# Designing a minibinder against HrpV

The starting design is an 85-residue minibinder that lays its beta strands against HrpV, a protein from the Pseudomonas syringae group.

The target sequence: MIEVKEKAAFYYNVAAQSPAVWPVANGVSFVSRREHHDWGIALHIEGRALRPEQLREALQMRFSEAERFRNYFLFLDVQRDFVVWHAVSDAPDAVTNLDDIRRHELMLAGLEHLA

The starting binder: MKYRVNLDKGYVFLQLNDDIILFGRLGEPGDEKNAKRWIVYRDENGEPVVKEIDKEEFIEELKKVAEESKDEEVREVARKILERL

Computed backbone of the complex, before any changes:
Amino acid sequence: MIEVKEKAAFYYNVAAQSPAVWPVANGVSFVSRREHHDWGIALHIEGRALRPEQLREALQMRFSEAERFRNYFLFLDVQRDFVVWHAVSDAPDAVTNLDDIRRHELMLAGLEHLA
Amino acid sequence: MKYRVNLDKGYVFLQLNDDIILFGRLGEPGDEKNAKRWIVYRDENGEPVVKEIDKEEFIEELKKVAEESKDEEVREVARKILERL
Repeated sequence: MIEVKEKAAFYYNVAAQSPAVWPVANGVSFVSRREHHDWGIALHIEGRALRPEQLREALQMRFSEAERFRNYFLFLDVQRDFVVWHAVSDAPDAVTNLDDIRRHELMLAGLEHLA
Repeated sequence: MKYRVNLDKGYVFLQLNDDIILFGRLGEPGDEKNAKRWIVYRDENGEPVVKEIDKEEFIEELKKVAEESKDEEVREVARKILERL
């Protein structure tokens, strides 16, 4: 899996359904990857970087604004990463759609300052 | 989609319409240190509550989902999670 250093390179890999990781802060990265049958964008927060309130607030926001965050999913993977996920298998129309996904994932994670 | 489940990796996100989310990492039988289980629901005032719950509570909520959800796909997923636990 290649590491990219900027947004444009990351989006190129997402659109190409190519694995890539984009570190955006200590213990925080975007990952272009497959989940089951879908390609998508994962925001990974390593367990060591995860504050307990981030998980609680993400669940609360996803629940309270279910329509806004439709098709965004949260999970805690076996490597103790907190993950915010959205599939892109519904052919995105433009880079704007990928940027919207990125911003929504950051919002759910309480990481809007990284937008 | 109302759920994201990976029984091999042991994670669950299951939303029951607007009323409840069951969320967590399942853990192995007898190994509660690695399990984390949460419920999100609305209190009497309609405000969201996020609560960490134990295995027995999580199983009870899954049984309700398996019996009561109007969505057959959600009922089947709940049953599969129960079989894994």

The binder's Phe23, Trp38 and Val40 cover a hydrophobic helical patch formed by HrpV's Leu55, Leu59 and Phe63. Its first three strands also meet the target strand running from Phe73 to Asp77. All structures and outcomes here are computed, not measured in a lab. Each trial modifies the running best, and substitutions always refer to the binder.

1. What does V40F do to binding, given that Val40 on strand 4 rests against HrpV's Leu59 and Phe63? Predicted binding falls sharply. No reliable placement of the binder emerges, perhaps because an aromatic ring cannot fit where valine does.

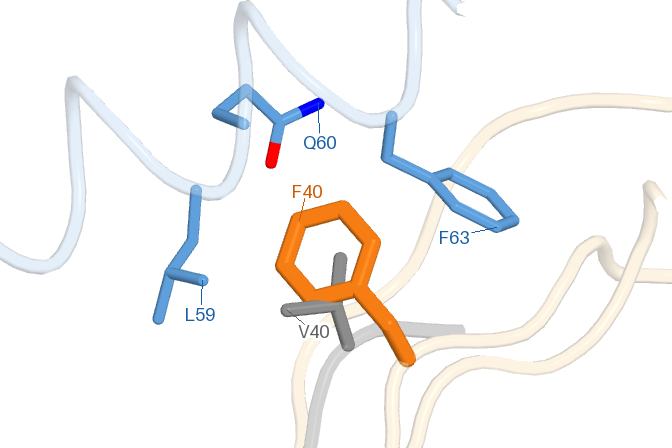
V40F beside HrpV's Leu59, Gln60 and Phe63, with the old side chain gray, the new one orange and target residues blue. These views use one predicted model apiece and draw its polar contacts as dashes; only those that persist from model to model count as bonds in the text.

2. Binder Val50, on strand 5, touches the target's Arg56, Leu59 and Gln60. What happens with V50E? Modelled binding drops steeply. The complex becomes uncertain, possibly because burying a carboxylate beside a leucine costs more than the nearby arginine repays.

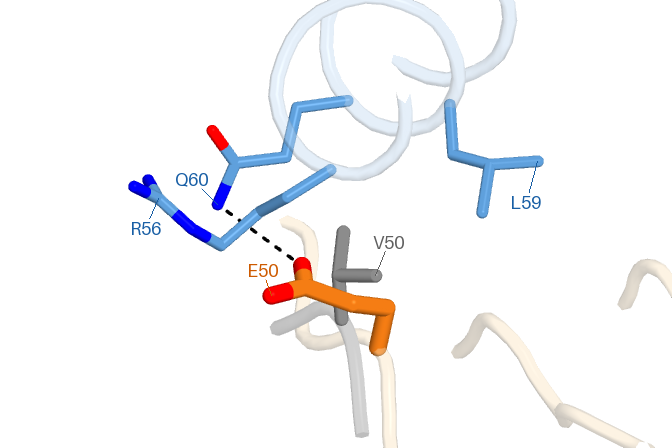
V50E with HrpV's Arg56, Leu59 and Gln60.

3. Could Y11E+R25S+V40A boost binding? Binder Tyr11 hydrogen-bonds to HrpV's Glu35 and touches its Phe75, while binder Arg25 meets its Leu76 and bonds to its Asp77 backbone. Val40 covers the target's Leu59 and Phe63. No, predicted binding is far weaker. The new Glu11 sits near the like-charged target Asp77, Ser25 bonds to the target's Leu76 backbone, and Ala40 loses target Leu59. Either repulsion or lost packing could be responsible.

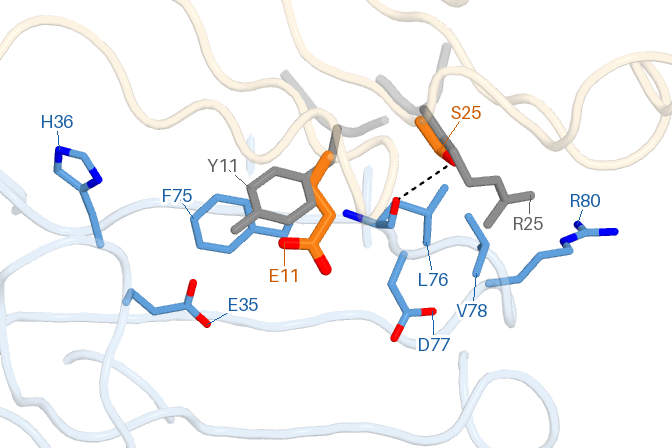
Y11E and R25S near HrpV's Glu35, Phe75, Leu76 and Asp77.

4. Is Y11E+R25S, replacing the same partners of HrpV's Glu35 and Asp77, better than the running best? Yes, it is predicted to bind better, and both substitutions carry forward. Glu11 lies against the target's Phe75 and Asp77, Ser25 touches its Leu76, and binder Arg4 switches its salt bridge from target Asp38 to Glu35. Only V40A separates this from trial 3, suggesting that alanine is too small there.

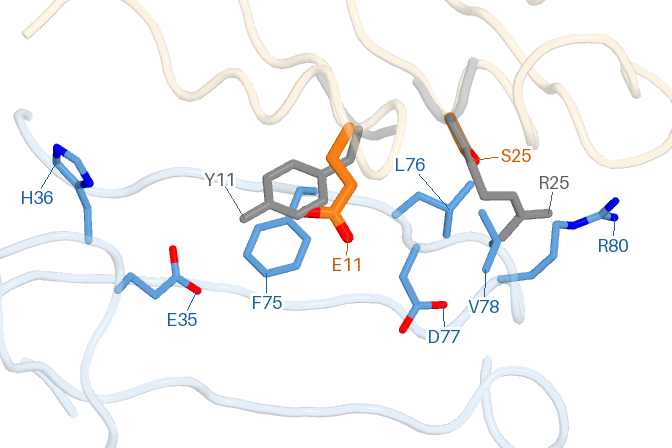
Y11E and R25S with HrpV's Glu35, Phe75, Leu76 and Asp77.

5. What is the effect of R4M+K36V? Besides its salt bridge, binder Arg4 touches HrpV's Phe73 and Phe75, while binder Lys36 leans on the similarly positive target Arg80. Computed binding is reduced. Met4 adds contacts with the target's His36 and Trp85, but Val36 only grazes HrpV. The cost may come from losing the salt bridge while binder Glu11 ends up near target Glu35.

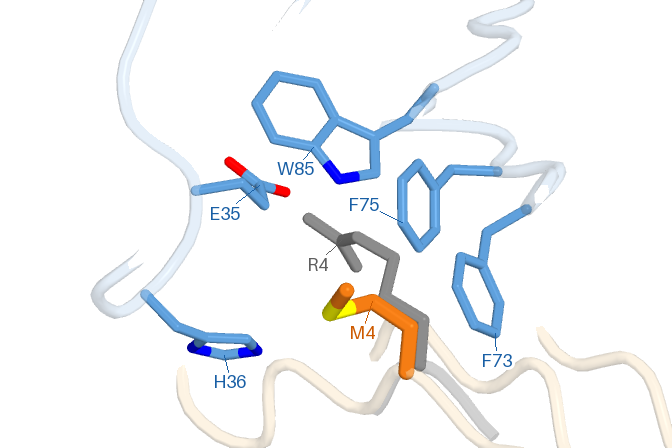
R4M among HrpV's Glu35, His36, Phe73, Phe75 and Trp85.

6. On binder strand 2, Glu11 touches HrpV's Phe75 and Asp77, and Phe13 touches its Arg62, Phe73 and Leu74. What happens with E11I+F13R? Predicted binding decreases greatly, leaving no dependable pose. Arginine may be unwelcome beside target Arg62 and its hydrophobic neighbours, though either substitution could be responsible.

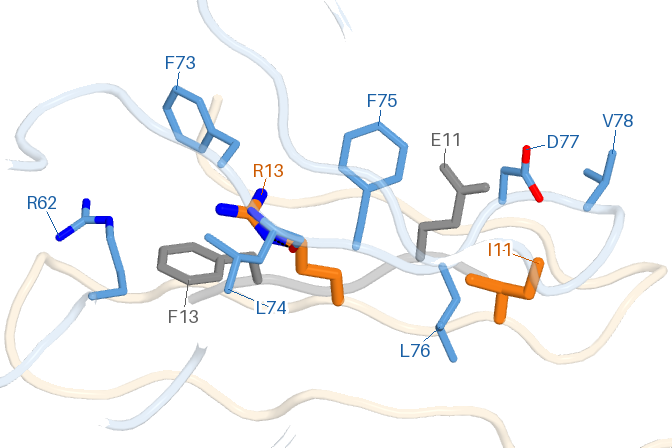
E11I and F13R with HrpV's Arg62, Phe73, Leu74, Phe75 and Asp77.

7. Could Q15S+Y41F strengthen binding, where Gln15 hydrogen-bonds to the target's Arg62 and Tyr41 brushes its Phe63? No, modelled binding stays about level, and the running best is kept. Ser15 scarcely reaches the arginine and Phe41 remains peripheral, so that hydrogen bond appears dispensable.

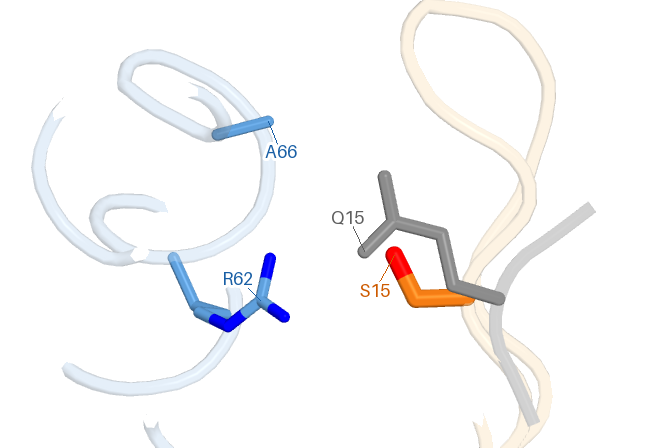
Q15S near HrpV's Arg62 and Ala66.

8. Ile81, in the binder's second helix, has no lasting contact with HrpV. Does I81V beat the running best? No, it is predicted to bind worse. Valine makes no steady contact either, so the interface does not explain the result.

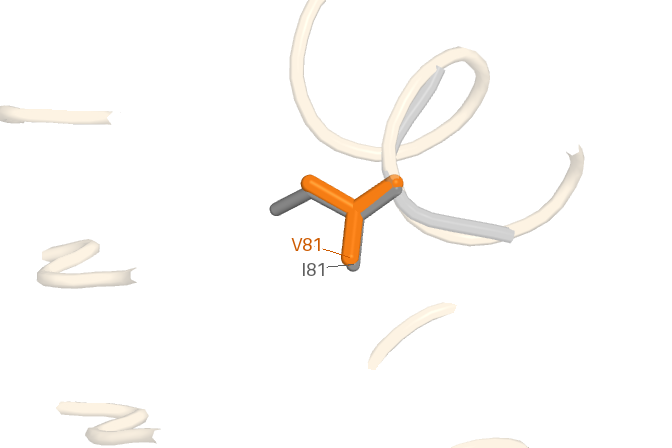
I81V, with no target residue close enough to draw.

9. How does F13M+G27A+R42L affect binding? Phe13 sits against HrpV's Arg62, Phe73 and Leu74, the loop residue Gly27 skims its Val78, and Arg42 rests on its Phe63. Computed binding is much reduced, and the binder cannot be placed with confidence. As in trial 6, losing the Phe13 ring is a plausible cause, but it is not isolated.

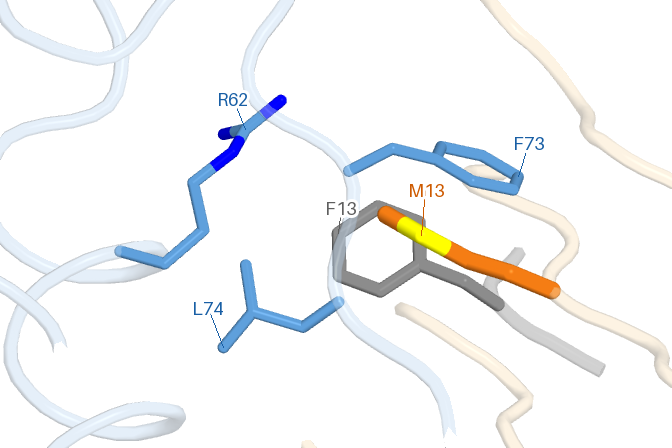
F13M beside HrpV's Arg62, Phe73 and Leu74.

10. What happens with R4M alone, replacing the strand 1 arginine that pairs with HrpV's Glu35 and lies over its Phe73 and Phe75? Predicted binding falls a long way. Met4 again reaches the target's His36 and Trp85, and binder Glu11 again sits near target Glu35. The arginine probably helps offset those neighbouring negative charges.

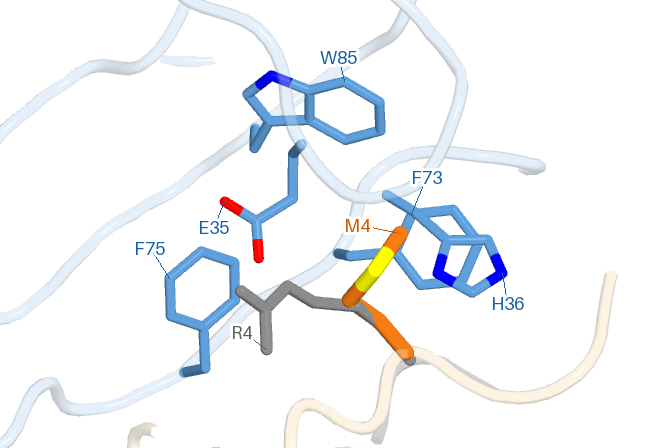
R4M with HrpV's Glu35, His36, Phe73, Phe75 and Trp85.

11. Could F23A+N34D improve binding? Phe23, on strand 3, nestles among HrpV's Leu55, Leu59, Leu74, Phe75, Leu76 and Phe82, while Asn34, in a binder loop, hardly reaches target Arg80. No, binding is expected to weaken. Asp34 gains a backbone hydrogen bond with that arginine, but Ala23 only brushes target Leu59. The vacated hydrophobic space likely outweighs the new bond.

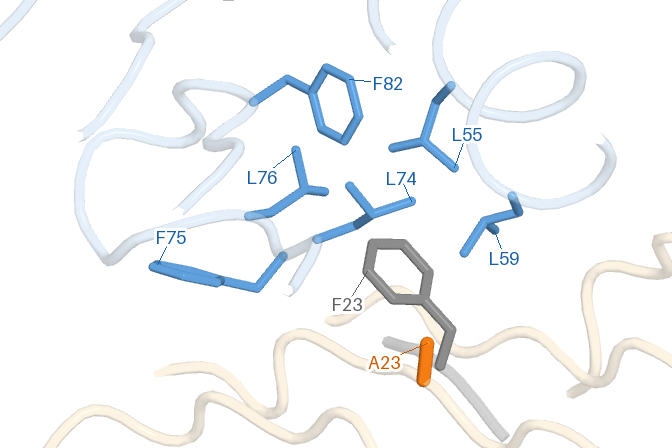
F23A among HrpV's Leu55, Leu59, Leu74, Phe75, Leu76 and Phe82.

12. Is K2F+F23M+P48F a better binder than the running best? Lys2 grazes HrpV's Phe73, Phe23 fills the hydrophobic site just described, and Pro48 meets the target's Gln60 and Phe63. No, it is predicted to be far worse. Without a trustworthy pose, lost aromatic packing at binder position 23 and crowding at 48 are only guesses.

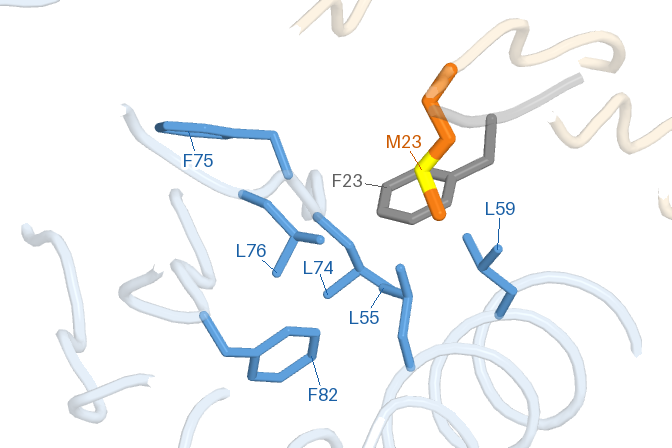
F23M with HrpV's Leu55, Leu59, Leu74, Phe75, Leu76 and Phe82.

13. What follows from R4M+Q15P+V40M, which replaces the binder's partners for HrpV's Glu35, Arg62 and the Leu59/Phe63 pair, respectively? Modelled binding is greatly reduced. Met40 keeps valine's contacts, but Pro15 loses the arginine, binder Trp38 loses target Leu59 and Leu76, and Met4 again leaves binder Glu11 near target Glu35. Proline, lacking a backbone NH, may also disturb strand 2.

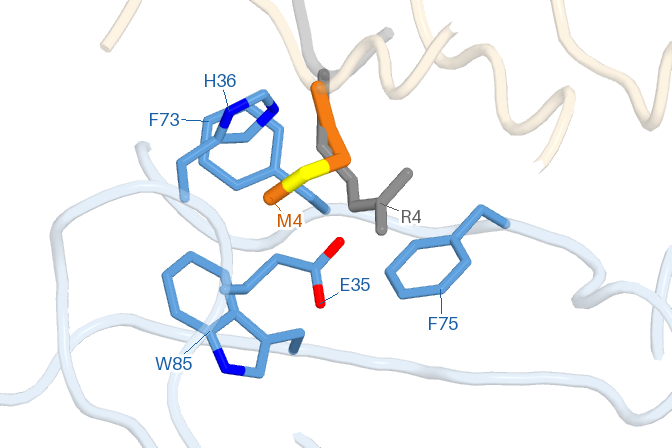
R4M beside HrpV's Glu35, His36, Phe73, Phe75 and Trp85.

14. Binder Arg4 pairs with HrpV's Glu35, Gln15 bonds to its Arg62, and Ser25 touches its Leu76. What happens with R4M+Q15D+S25Q? Predicted binding increases, and all three carry forward. Asp15 forms a salt bridge with target Arg62, Gln25 bonds to the target's Asp77 backbone, and Met4 lies against its Glu35, Phe73, Phe75 and Trp85. Binder Val5 also regains a backbone bond to target His36. The new polar contacts may offset methionine's earlier cost, and the close approach of the two glutamates does not recur.

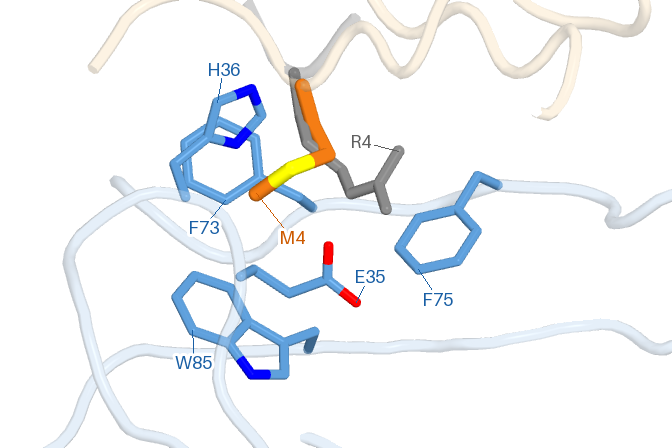
R4M against HrpV's Glu35, His36, Phe73, Phe75 and Trp85.

15. Could E11Y boost binding by restoring tyrosine where Glu11 touches HrpV's Phe75 and Asp77? No, computed binding is about unchanged, so Glu11 stays. Tyr11 keeps target Phe75 and swaps the Asp77 contact for a hydrogen bond to target Glu35, apparently an even trade.

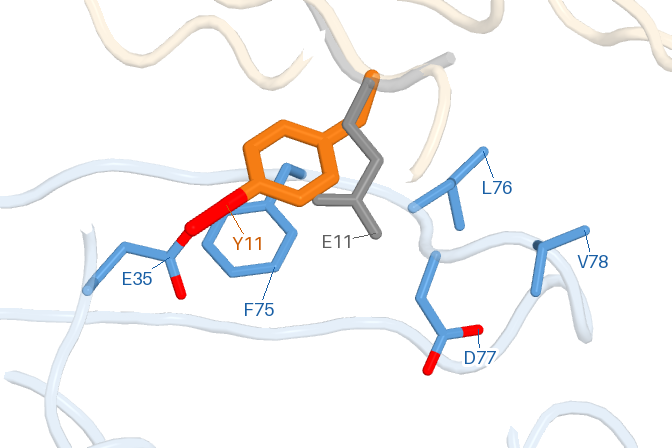
E11Y near HrpV's Glu35, Phe75 and Asp77.

16. Binder Lys36, on strand 4, now only skims HrpV's Leu76. Does K36V improve on the running best? Yes, it is predicted to bind better and is kept. Val36 settles against that leucine, and binder Gln25 gains contact with target Arg80. A small, strand-friendly hydrophobic residue probably suits this spot. In trial 5 it came with R4M, which was costly in that background.

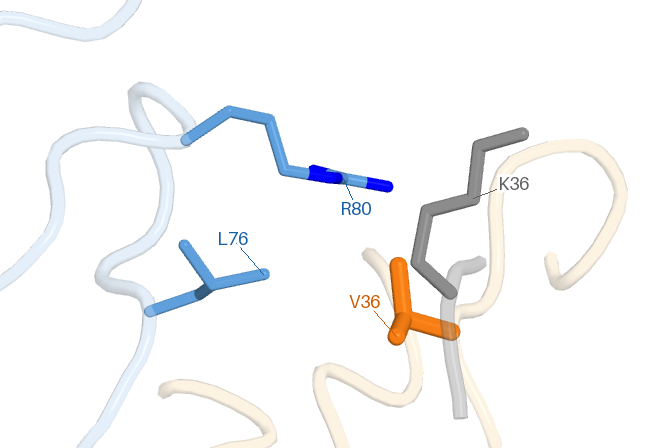
K36V with HrpV's Leu76 and Arg80.

The overall best design comes from trial 16 and carries R4M+Y11E+Q15D+R25Q+K36V relative to the start. It is predicted to bind far better than the starting design, with a confidently modelled interface.

Its sequence: MKYMVNLDKGEVFLDLNDDIILFGQLGEPGDEKNAVRWIVYRDENGEPVVKEIDKEEFIEELKKVAEESKDEEVREVARKILERL

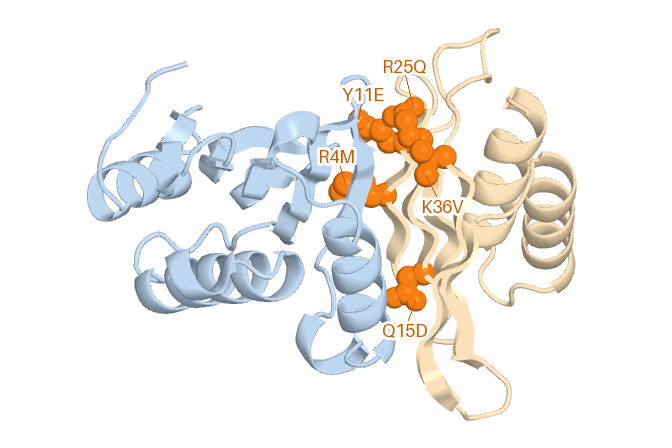
The final complex, with HrpV pale blue, the binder pale orange and side chains that differ from the start as orange spheres.

So what does HrpV want from a binder? The predictions favor a closely fitted hydrophobic centre: phenylalanines at binder positions 13 and 23 between the target's helix and strand, and valines at 40 and 50 against the helix. The evidence for the valines is more direct, since the phenylalanines change only alongside other residues.

Around that centre, they favor valine at 36 against target Leu76 and, as a group, aspartate at 15 for target Arg62, glutamine at 25 for the target's strand backbone, and methionine at 4 for its aromatic cluster. Binder position 11 then accepts glutamate or tyrosine. They argue against resizing Val40, putting an acid at 50, trimming Ile81 or removing the charge of Arg4 without compensating changes.